Researcher: The target is a rhodanese-like domain-containing protein from Pseudomonadota, possibly one domain of a longer chain. Its sequence is MSKSSAERVAAAKAEIESVDVETAKGLIGNNRYVFVDVRDSAELEAGKIPGSVHSHRGGLEFALDAASDFRNPELTGGRTLVMVCGSGGRAALATKLAIEFGHPAVCLEGGMKAWIGADGPLSGA
The binder is a 63-residue minibinder, and the starting design is NAIFILELRVMAVQALTRLEQATLARAREQGSSEEAQERVRQETQELRDRARRFIEEIARLLQ

Predicted starting complex, target first:
């Protein structure tokens, strides 16, 4: 398959659901949901969504696999995963991956850029 | 109702994506052509789009 990265992101977005920032703000503290930040560690130094779990994109396949010794229990417990990256592309791909592992998952539309632009709460900054 | 509508979208669209995955896996086991597999992808995408439109109407009715 010789799709570009943009084509892969567009295909993922067609197959998944996204949540806008205003609705996502209402999910903070809701124990049926968990924000999953798939950015690299350096990107989190400027702040993250309160309560988010960091699982960088490079290790995500193992973190999501409930049968793996490397699983992250915060991701495999049945909560709906709200995937977060900088602007949405990595999170769309991560959402598709999570669905393939059988987890309920949505993508934060516009990522941290949209979250910060709408004055979303931050921690660690 | 925004969180309820989100839950409906996740439930409906993810179920169709899982159905697609299972259908394609069986088609590959049976040696189905790439054209048949692409038809499954296209038909599933149409179903996802229909489900999204239906849920948008539900959202309007609950406003």
């Amino acid at each position: 398959m010789s799709k570009s990265s943009a084509e892969r992101v567009a295909a993922a977005k067609a197959e998944i659901e996204s949540v806008d920032v205003e609705t996502a703000k209402g999910l903070i503290g809701n124990n049926r949901y968990v924000f999953v930040d798939v950015r690299d560690s350096a990107e989190l130094e400027a702040g993250k969504i309160p309560g988010s779990v960091h699982s960088h994109r490079g290790g995500l396949e193992f973190a999501l696999d409930a049968a793996s010794d490397f699983r992250n229990p915060e991701l495999t417990g049945g909560r709906t995963l709200v995937m977060v990256c900088g602007s949405g592309g990595r999170a769309a791909l991560a959402t598709k991956l999570a669905i393939e592992f059988g987890h309920p998952a949505v993508c934060l539309e516009g990522g941290m850029k949209a979250w910060i632009g709408a004055d979303g709460p931050l921690s660690g900054a | 109702n925004a969180i309820f509508i989100l839950e409906l979208r996740v439930m409906a669209v993810q179920a169709l994506t899982r159905l697609e995955q299972a259908t394609l896996a069986r088609a590959r086991e049976q040696g189905s052509s790439e054209e048949a597999q692409e038809r499954v992808r296209q038909e599933t995408q149409e179903l996802r789009d229909r489900a999204r439109r239906f849920i948008e109407e539900i959202a309007r009715l609950l406003q």
What does the site look like, and how does this first reference sit on it?

Modeller: The site is mixed. One side has acidic residues, E15 and E17, beside exposed backbone at A14 and I16. The middle is greasier, with V19, L27 and Y33, plus a basic residue, R32. The far side is I99, E100 and the loop G102, H103 and P104.

The binder covers it mostly with helix 1. There I3 and L6 meet the greasy middle, E7 pairs with the target's R32, R9 pairs with the target's E17, and Q14 reaches the far loop. Helix 2 adds Q45, R48 and R52 along the acidic side. All of this, structures and outcomes alike, is computed by a structural model: likely, but not verified by any measurement.

Researcher: The first candidate carries R18H and R52Y. In the reference, helix 1's R18 only grazes the target's I99 and G102, while helix 2's R52 pairs with the target's E17 and hydrogen-bonds to the backbone of A14 and I16. How does this candidate fare against the target compared with the reference?

Modeller: It is predicted to fare worse, so the reference stays. Y52 still rests against E17, but the salt bridge and both backbone bonds are gone, and H18 finds no lasting contact. A likely reason is that tyrosine has no positive charge to offer E17, though the two substitutions can't be separated.

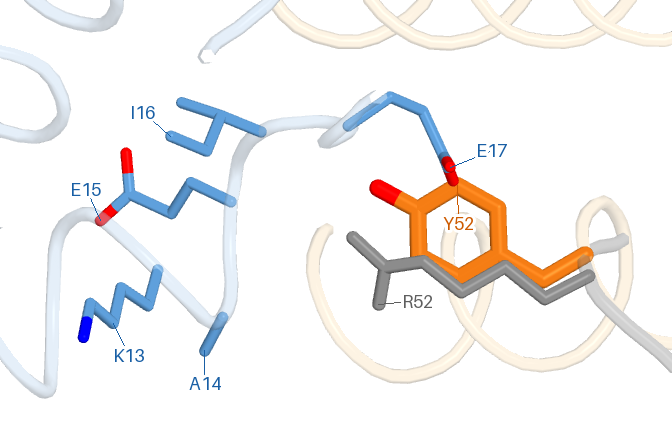
Close-up of R52Y, with the old side chain in gray, the new one in orange, and the target's K13, A14, E15, I16 and E17 in blue. These views use one predicted model apiece and draw its polar contacts as dashes; the text counts only contacts that most of the models share.

Researcher: Next, A2G with R9M, both on helix 1. A2 lightly touches the target's T23. R9 lies against the target's E17, forms a salt bridge with it, and hydrogen-bonds to the backbone of S18. Does this pair make the binder bind better?

Modeller: No, it is predicted to bind far worse, and the reference is kept. The model gives no dependable placement, so there are no new contacts to read. Methionine is uncharged and cannot replace R9's salt bridge, which may be much of the problem.

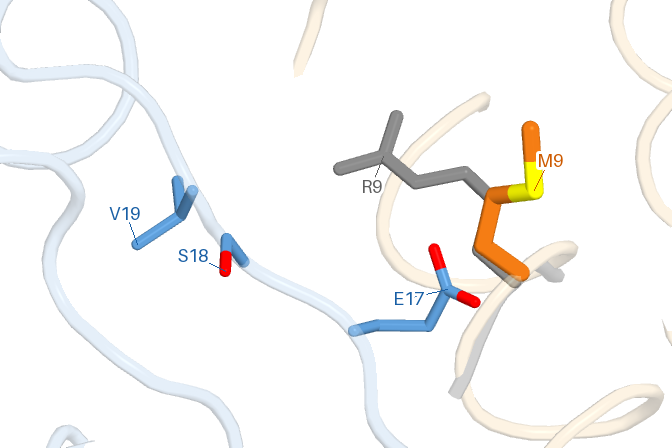
Close-up of R9M near the target's E17, S18 and V19.

Researcher: Now E7L together with R52Y. E7, on helix 1, forms a salt bridge with the target's R32 and a hydrogen bond to Y33. R52 holds E17 and the backbone of A14 and I16, as before. Does binding get worse or better?

Modeller: Worse, most likely, and by a wide margin; neither substitution is carried forward. The predicted complex is too uncertain to describe new contacts. Both substitutions remove a charge that faces an opposite charge on the target, which probably hurts, but their shares are unknown.

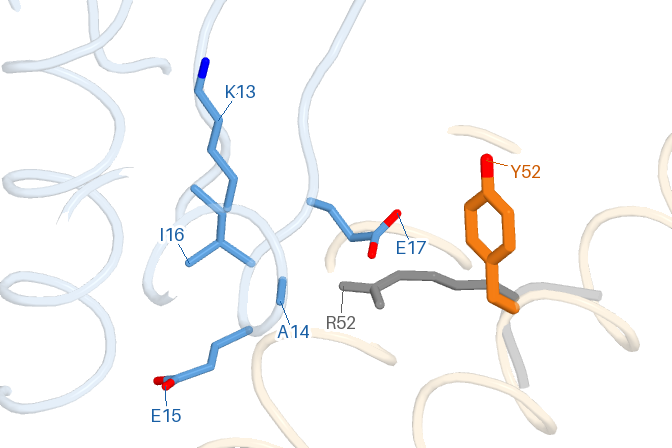
Close-up of R52Y, laid onto the earlier design's pose, near the target's K13, A14, E15, I16 and E17.

Researcher: The next candidate has L6I and E7V, neighbours on helix 1. L6 sits against the target's V19, and E7 has its contacts with R32 and Y33. Is this candidate worse at binding than the reference?

Modeller: Yes, it is predicted to be far worse, so the reference is unchanged. Again the model can't place the binder reliably. L6I is a mild change of shape, whereas E7V leaves R32 without its acidic partner. That makes E7V the likelier culprit, but it is not proven.

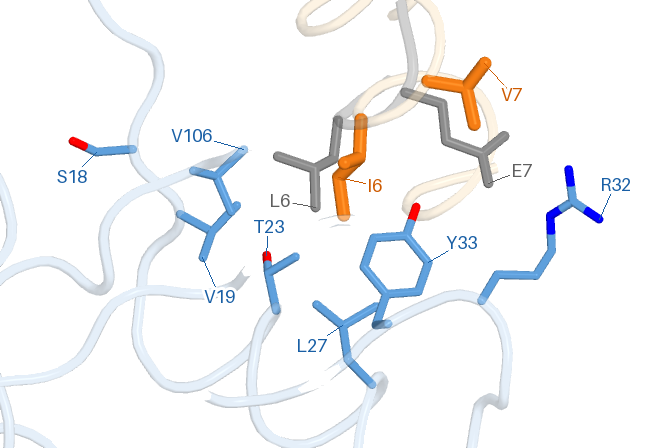
Close-up of L6I and E7V near the target's S18, V19, T23, L27, R32, Y33 and V106.

Researcher: What about I3L with L6V, reshaping the greasy end of helix 1? I3 touches the target's L27 and Y33, and L6 touches V19. How does the candidate compare with the reference?

Modeller: It is expected to fare worse, and the reference holds. L3 keeps L27 but loses Y33, and V6 only brushes V19 and T23. V10 picks up E17, while R9 loses its bond to the backbone of S18. Valine is smaller than leucine, so it probably fills the space by V19 less well.

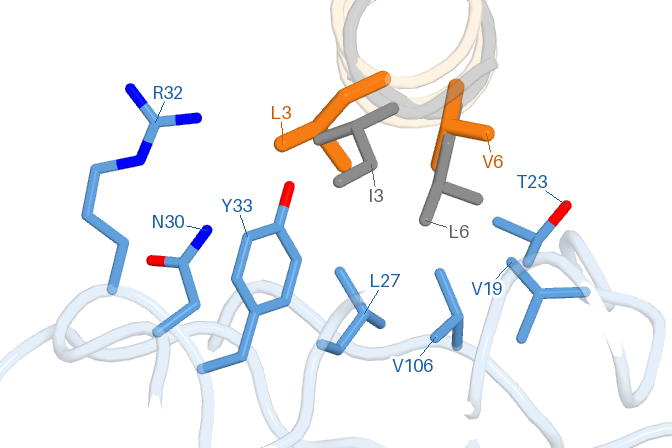
Close-up of I3L and L6V near the target's V19, T23, L27, N30, R32, Y33 and V106.

Researcher: Then E7Y and R9Y, two tyrosines on helix 1. E7 pairs with the target's R32 and bonds to Y33; R9 pairs with E17 and bonds to the backbone of S18. Does that improve binding?

Modeller: No, the prediction is much weaker binding, and both substitutions are dropped. No trustworthy pose emerges. Tyrosine can hydrogen-bond but is normally uncharged, so both salt bridges would be lost together, a plausible cause of the large drop.

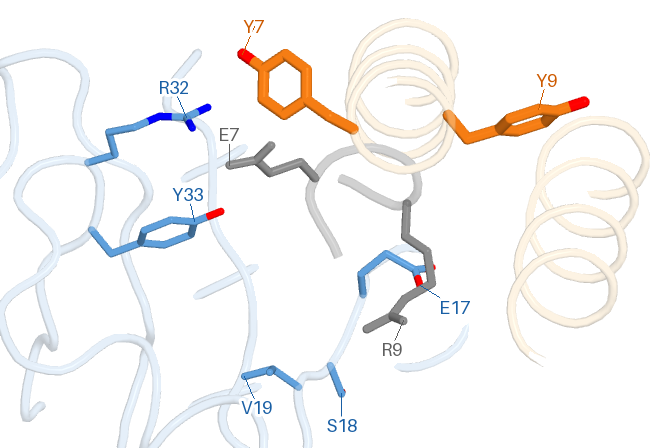
Close-up of E7Y and R9Y, laid onto the earlier design's pose, near the target's E17, S18, V19, R32 and Y33.

Researcher: The next candidate combines L6Y and V13N on helix 1. L6 rests on the target's V19, and V13 on E17. Does binding get better or worse?

Modeller: Worse, most likely, and by a lot; the reference remains. Yet Y6 gains contacts, touching V19 and T23 and hydrogen-bonding to D20, and N13 stays by E17. The visible cost is at Q14, which loses I99 and its bonds to the backbone of H103 and A105. Perhaps the bulkier Y6 shifts the helix, but the contacts don't fully explain so large a fall.

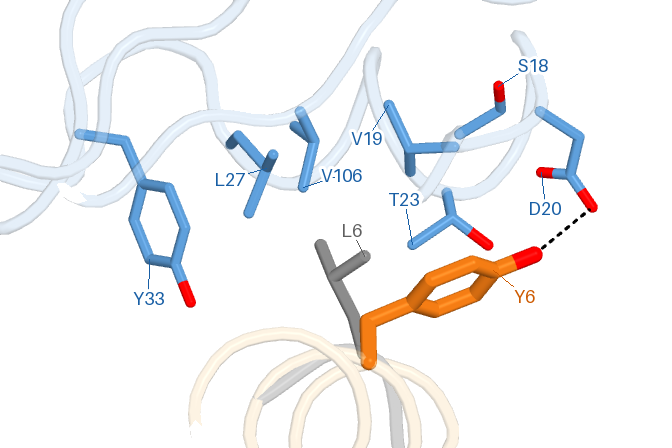
Close-up of L6Y near the target's S18, V19, D20, T23, L27, Y33 and V106.

Researcher: Now Q14K with R48E. Q14, on helix 1, touches the target's I99 and P104 and bonds to the backbone of H103 and A105. R48, on helix 2, lies against E15. Is this candidate worse than the reference?

Modeller: Yes, far worse by prediction, so the reference stands. The binder has no reliable modelled position. E48 would put a negative charge near the target's E15, where repulsion is likely; what K14 contributes can't be told apart from that.

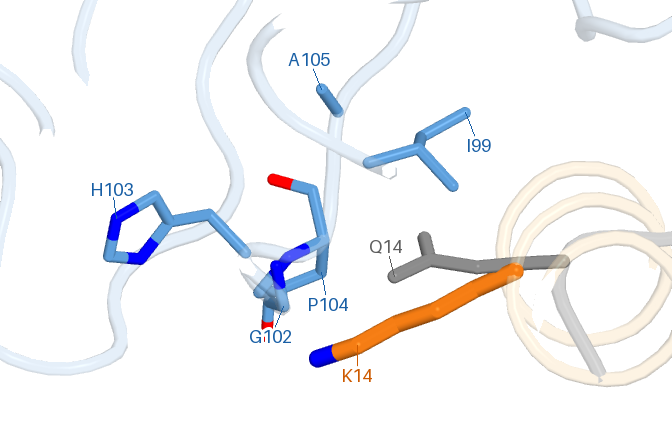
Close-up of Q14K, laid onto the earlier design's pose, near the target's I99, G102, H103, P104 and A105.

Researcher: Next, R48K and L61A, both on helix 2. R48 lies against the target's E15, while L61 has no lasting contact with the target. How does this one fare?

Modeller: It is predicted to fare better, and it becomes the new reference, carrying K48 and A61. The reason isn't obvious: K48 only grazes E15, and A61 touches nothing. Elsewhere, A2 gains T23 and L6 gains L27 and Y33, while Q14 gives up I99 and its bonds to H103 and A105. More greasy contact around L6 may help, but neither substitution can be credited alone.

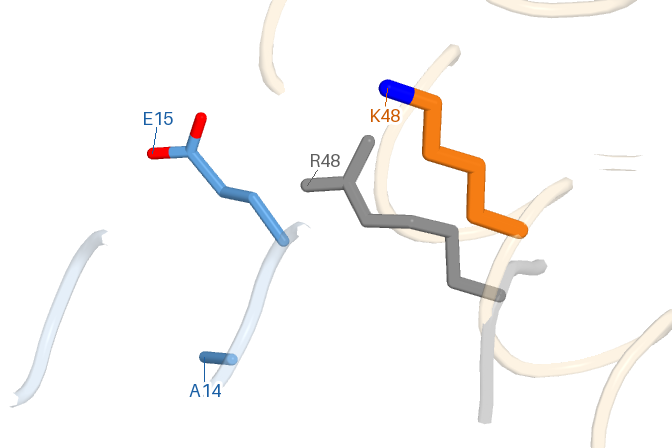
Close-up of R48K near the target's A14 and E15.

Researcher: On that reference, Q14R with R52L. Q14 now bonds to the backbone of the target's G102 and touches P104; R52 still holds E17 and the backbone of A14 and I16. Does this make the binder bind better?

Modeller: No, it is predicted to bind worse, and the reference doesn't change. R14 keeps both of Q14's contacts. L52 touches E17 but loses the salt bridge and backbone bonds, while Q45 loses A14 and E15, and L6 loses L27. An uncharged, nonpolar leucine suits this acidic, polar spot poorly, which probably matters here.

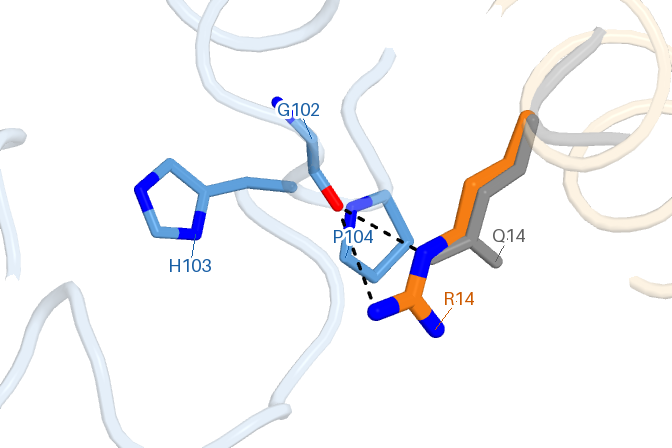
Close-up of Q14R near the target's G102, H103 and P104.

Researcher: Then R9K with R52L. R9 pairs with the target's E17 from helix 1, and R52 pairs with it from helix 2, also bonding to the backbone of A14 and I16. Better or worse?

Modeller: Worse, most likely; the reference keeps both arginines. K9 preserves the salt bridge to E17, whereas L52 barely meets that residue. I3 gains G26, but V13 loses E17. The visible loss is mostly at 52, again consistent with leucine lacking charge, though R9K may contribute.

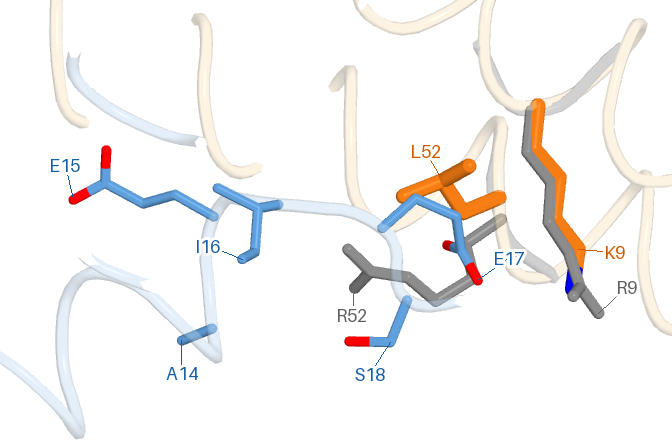
Close-up of R9K and R52L near the target's A14, E15, I16, E17 and S18.

Researcher: What if both become greasy, as R9I and R52M? The old contacts are the same: two salt bridges to the target's E17, plus R52's bonds to the backbone of A14 and I16. Is the candidate worse than the reference?

Modeller: Yes, it is predicted to be far worse, and the reference survives. The pose is too doubtful to interpret. With both positive charges gone, E17 probably has no partner left on the binder.

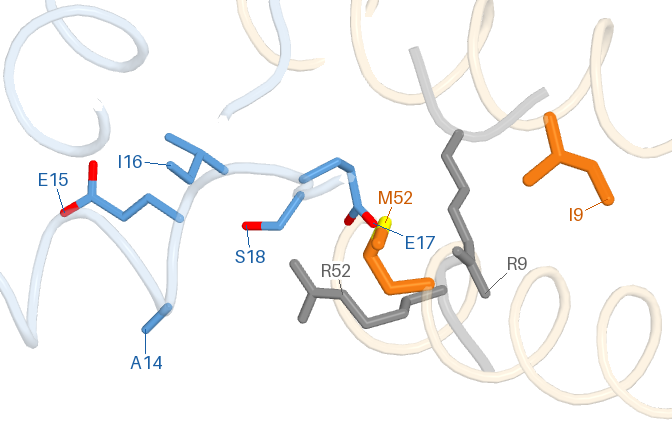
Close-up of R9I and R52M, laid onto the earlier design's pose, near the target's A14, E15, I16, E17 and S18.

Researcher: Now Q14I with R52K. Q14 bonds to the backbone of the target's G102 and touches P104; R52 has its usual hold on E17, A14 and I16. How does this candidate compare?

Modeller: It is expected to fare worse, so neither substitution is adopted. I14 touches I99 and G102, but K52 only skims E17. A2 loses T23, and L6 loses L27 and Y33. Lysine keeps the charge but has fewer hydrogen-bonding groups than arginine, which may be why it doesn't replace R52.

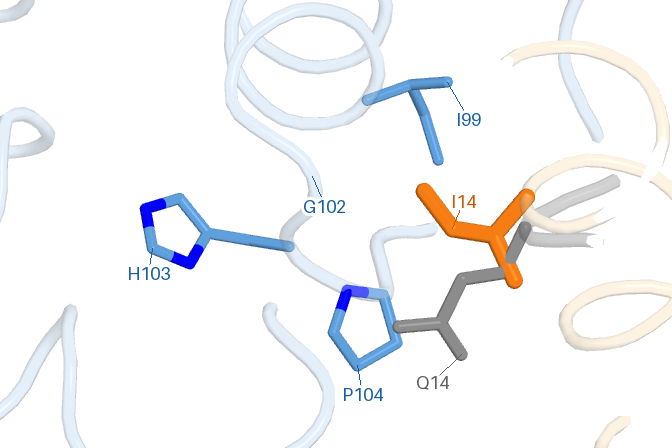
Close-up of Q14I near the target's I99, G102, H103 and P104.

Researcher: Next, I3S and E7K on helix 1. I3 touches the target's L27, while E7 pairs with R32 and bonds to Y33. Does binding improve?

Modeller: No, binding is predicted to drop sharply, and the reference is retained. Neither S3 nor K7 keeps a lasting contact, and A2 loses T23. K7 would face R32 with like charge, and small, polar S3 offers L27 little; either could be responsible.

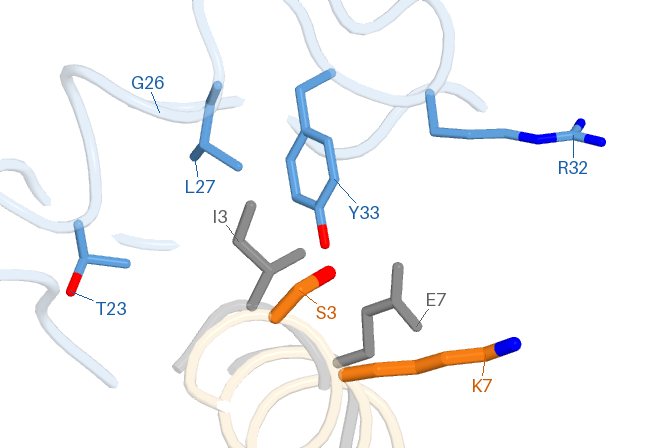
Close-up of I3S and E7K near the target's T23, G26, L27, R32 and Y33.

Researcher: The next candidate has Q14F and K48R. Q14 bonds to the backbone of the target's G102 and touches P104, and K48 only grazes E15. The second substitution restores the starting residue. Does binding get worse or better?

Modeller: Better, most likely, and this is the new reference, with F14, R48 and the earlier A61. F14 spreads over I99, G102, H103 and P104, and R48 lies against E15. V10 gains V106, M11 gains P104, and R18 bonds to the backbone of E100, outnumbering losses at A2, L6 and V10. A large aromatic ring probably suits this partly greasy patch, though K48R may share the credit.

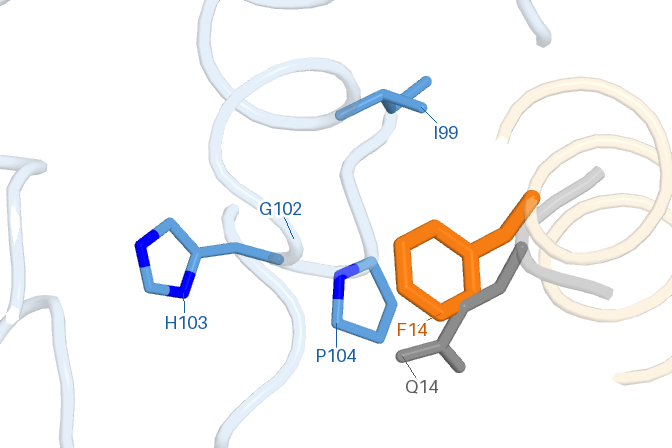
Close-up of Q14F near the target's I99, G102, H103 and P104.

Researcher: Against that reference, R9Y with F14I. R9 pairs with the target's E17 and bonds to the backbone of S18; F14 covers I99, G102, H103 and P104. Is this worse?

Modeller: Yes, far worse in the prediction, so R9 and F14 stay. No pose is firm enough to show contacts. Losing the charge at 9 and the broad ring at 14 could each do harm.

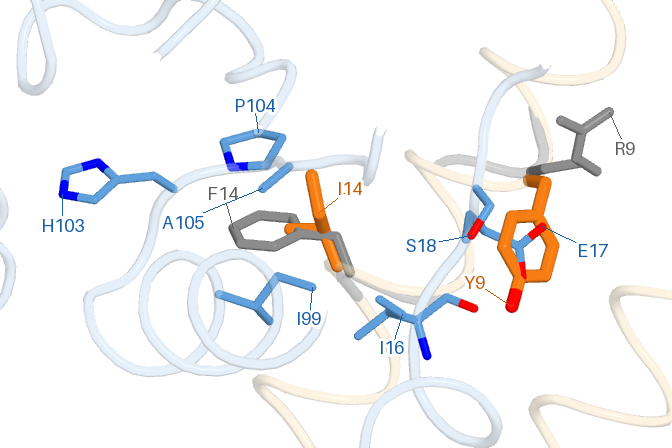
Close-up of R9Y and F14I, laid onto the earlier design's pose, near the target's I16, E17, S18, I99, H103, P104 and A105.

Researcher: And L6E with F14Y? L6 touches the target's V19 and L27, and F14 has its four contacts around the far loop. How does it fare against the reference?

Modeller: It is predicted to fare far worse, and the reference is unchanged. The modelled placement is unreliable. A charged glutamate beside V19 and L27 is probably costly; F14Y adds only a hydroxyl, but its own effect is hidden.

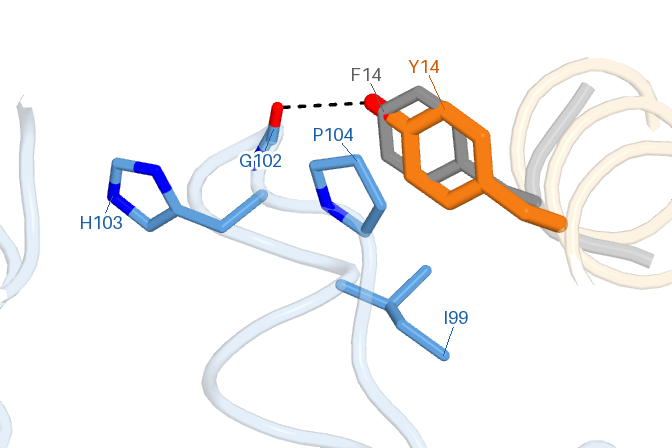
Close-up of F14Y near the target's I99, G102, H103 and P104.

Researcher: So which design ends up best?

Modeller: The one with Q14F and L61A relative to the start, position 48 being arginine again. It is predicted to bind far better than the starting design, with a confidently modelled interface. Its sequence is NAIFILELRVMAVFALTRLEQATLARAREQGSSEEAQERVRQETQELRDRARRFIEEIARALQ

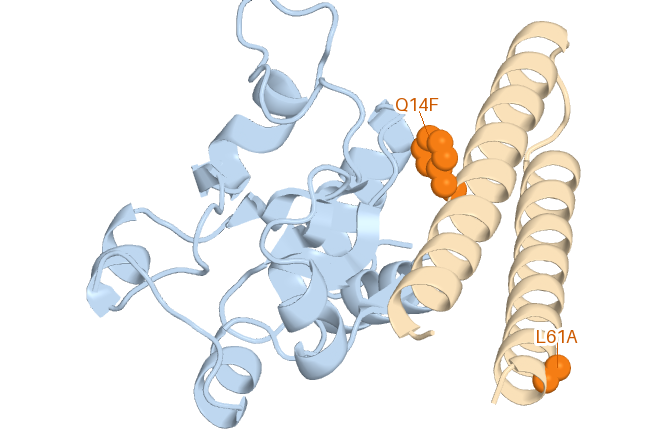
The whole final complex, with the target in pale blue, the binder in pale orange, and the side chains that differ from the start as orange spheres.

Researcher: What does this target want from a binder, then?

Modeller: The predictions favor charge matching at the edges and greasy contact between. Arginine at 9 and 52 answers the target's E17, and R52 also holds the backbone of A14 and I16. Every replacement tried at either position sits in a weaker candidate, even lysine, though always beside a second substitution. Glutamate at 7 suits R32; greasy, aromatic and positive replacements all accompany large losses.

Positions 3 and 6 favor isoleucine and leucine against V19 and L27, and polar or charged side chains there look risky. At 14, phenylalanine is the favored choice for the I99 to P104 patch; lysine, arginine, isoleucine and tyrosine all appear in losing pairs. At 48, a positive residue near E15 seems sensible, since both lysine and arginine occur in improved candidates, while glutamate appears in a poor one. L61A remains unexplained, as that position doesn't touch the target.

What to avoid, then, is stripping charge from 7, 9 or 52, or placing like charge against the target's. Because substitutions came in pairs, these are leanings, not isolated effects.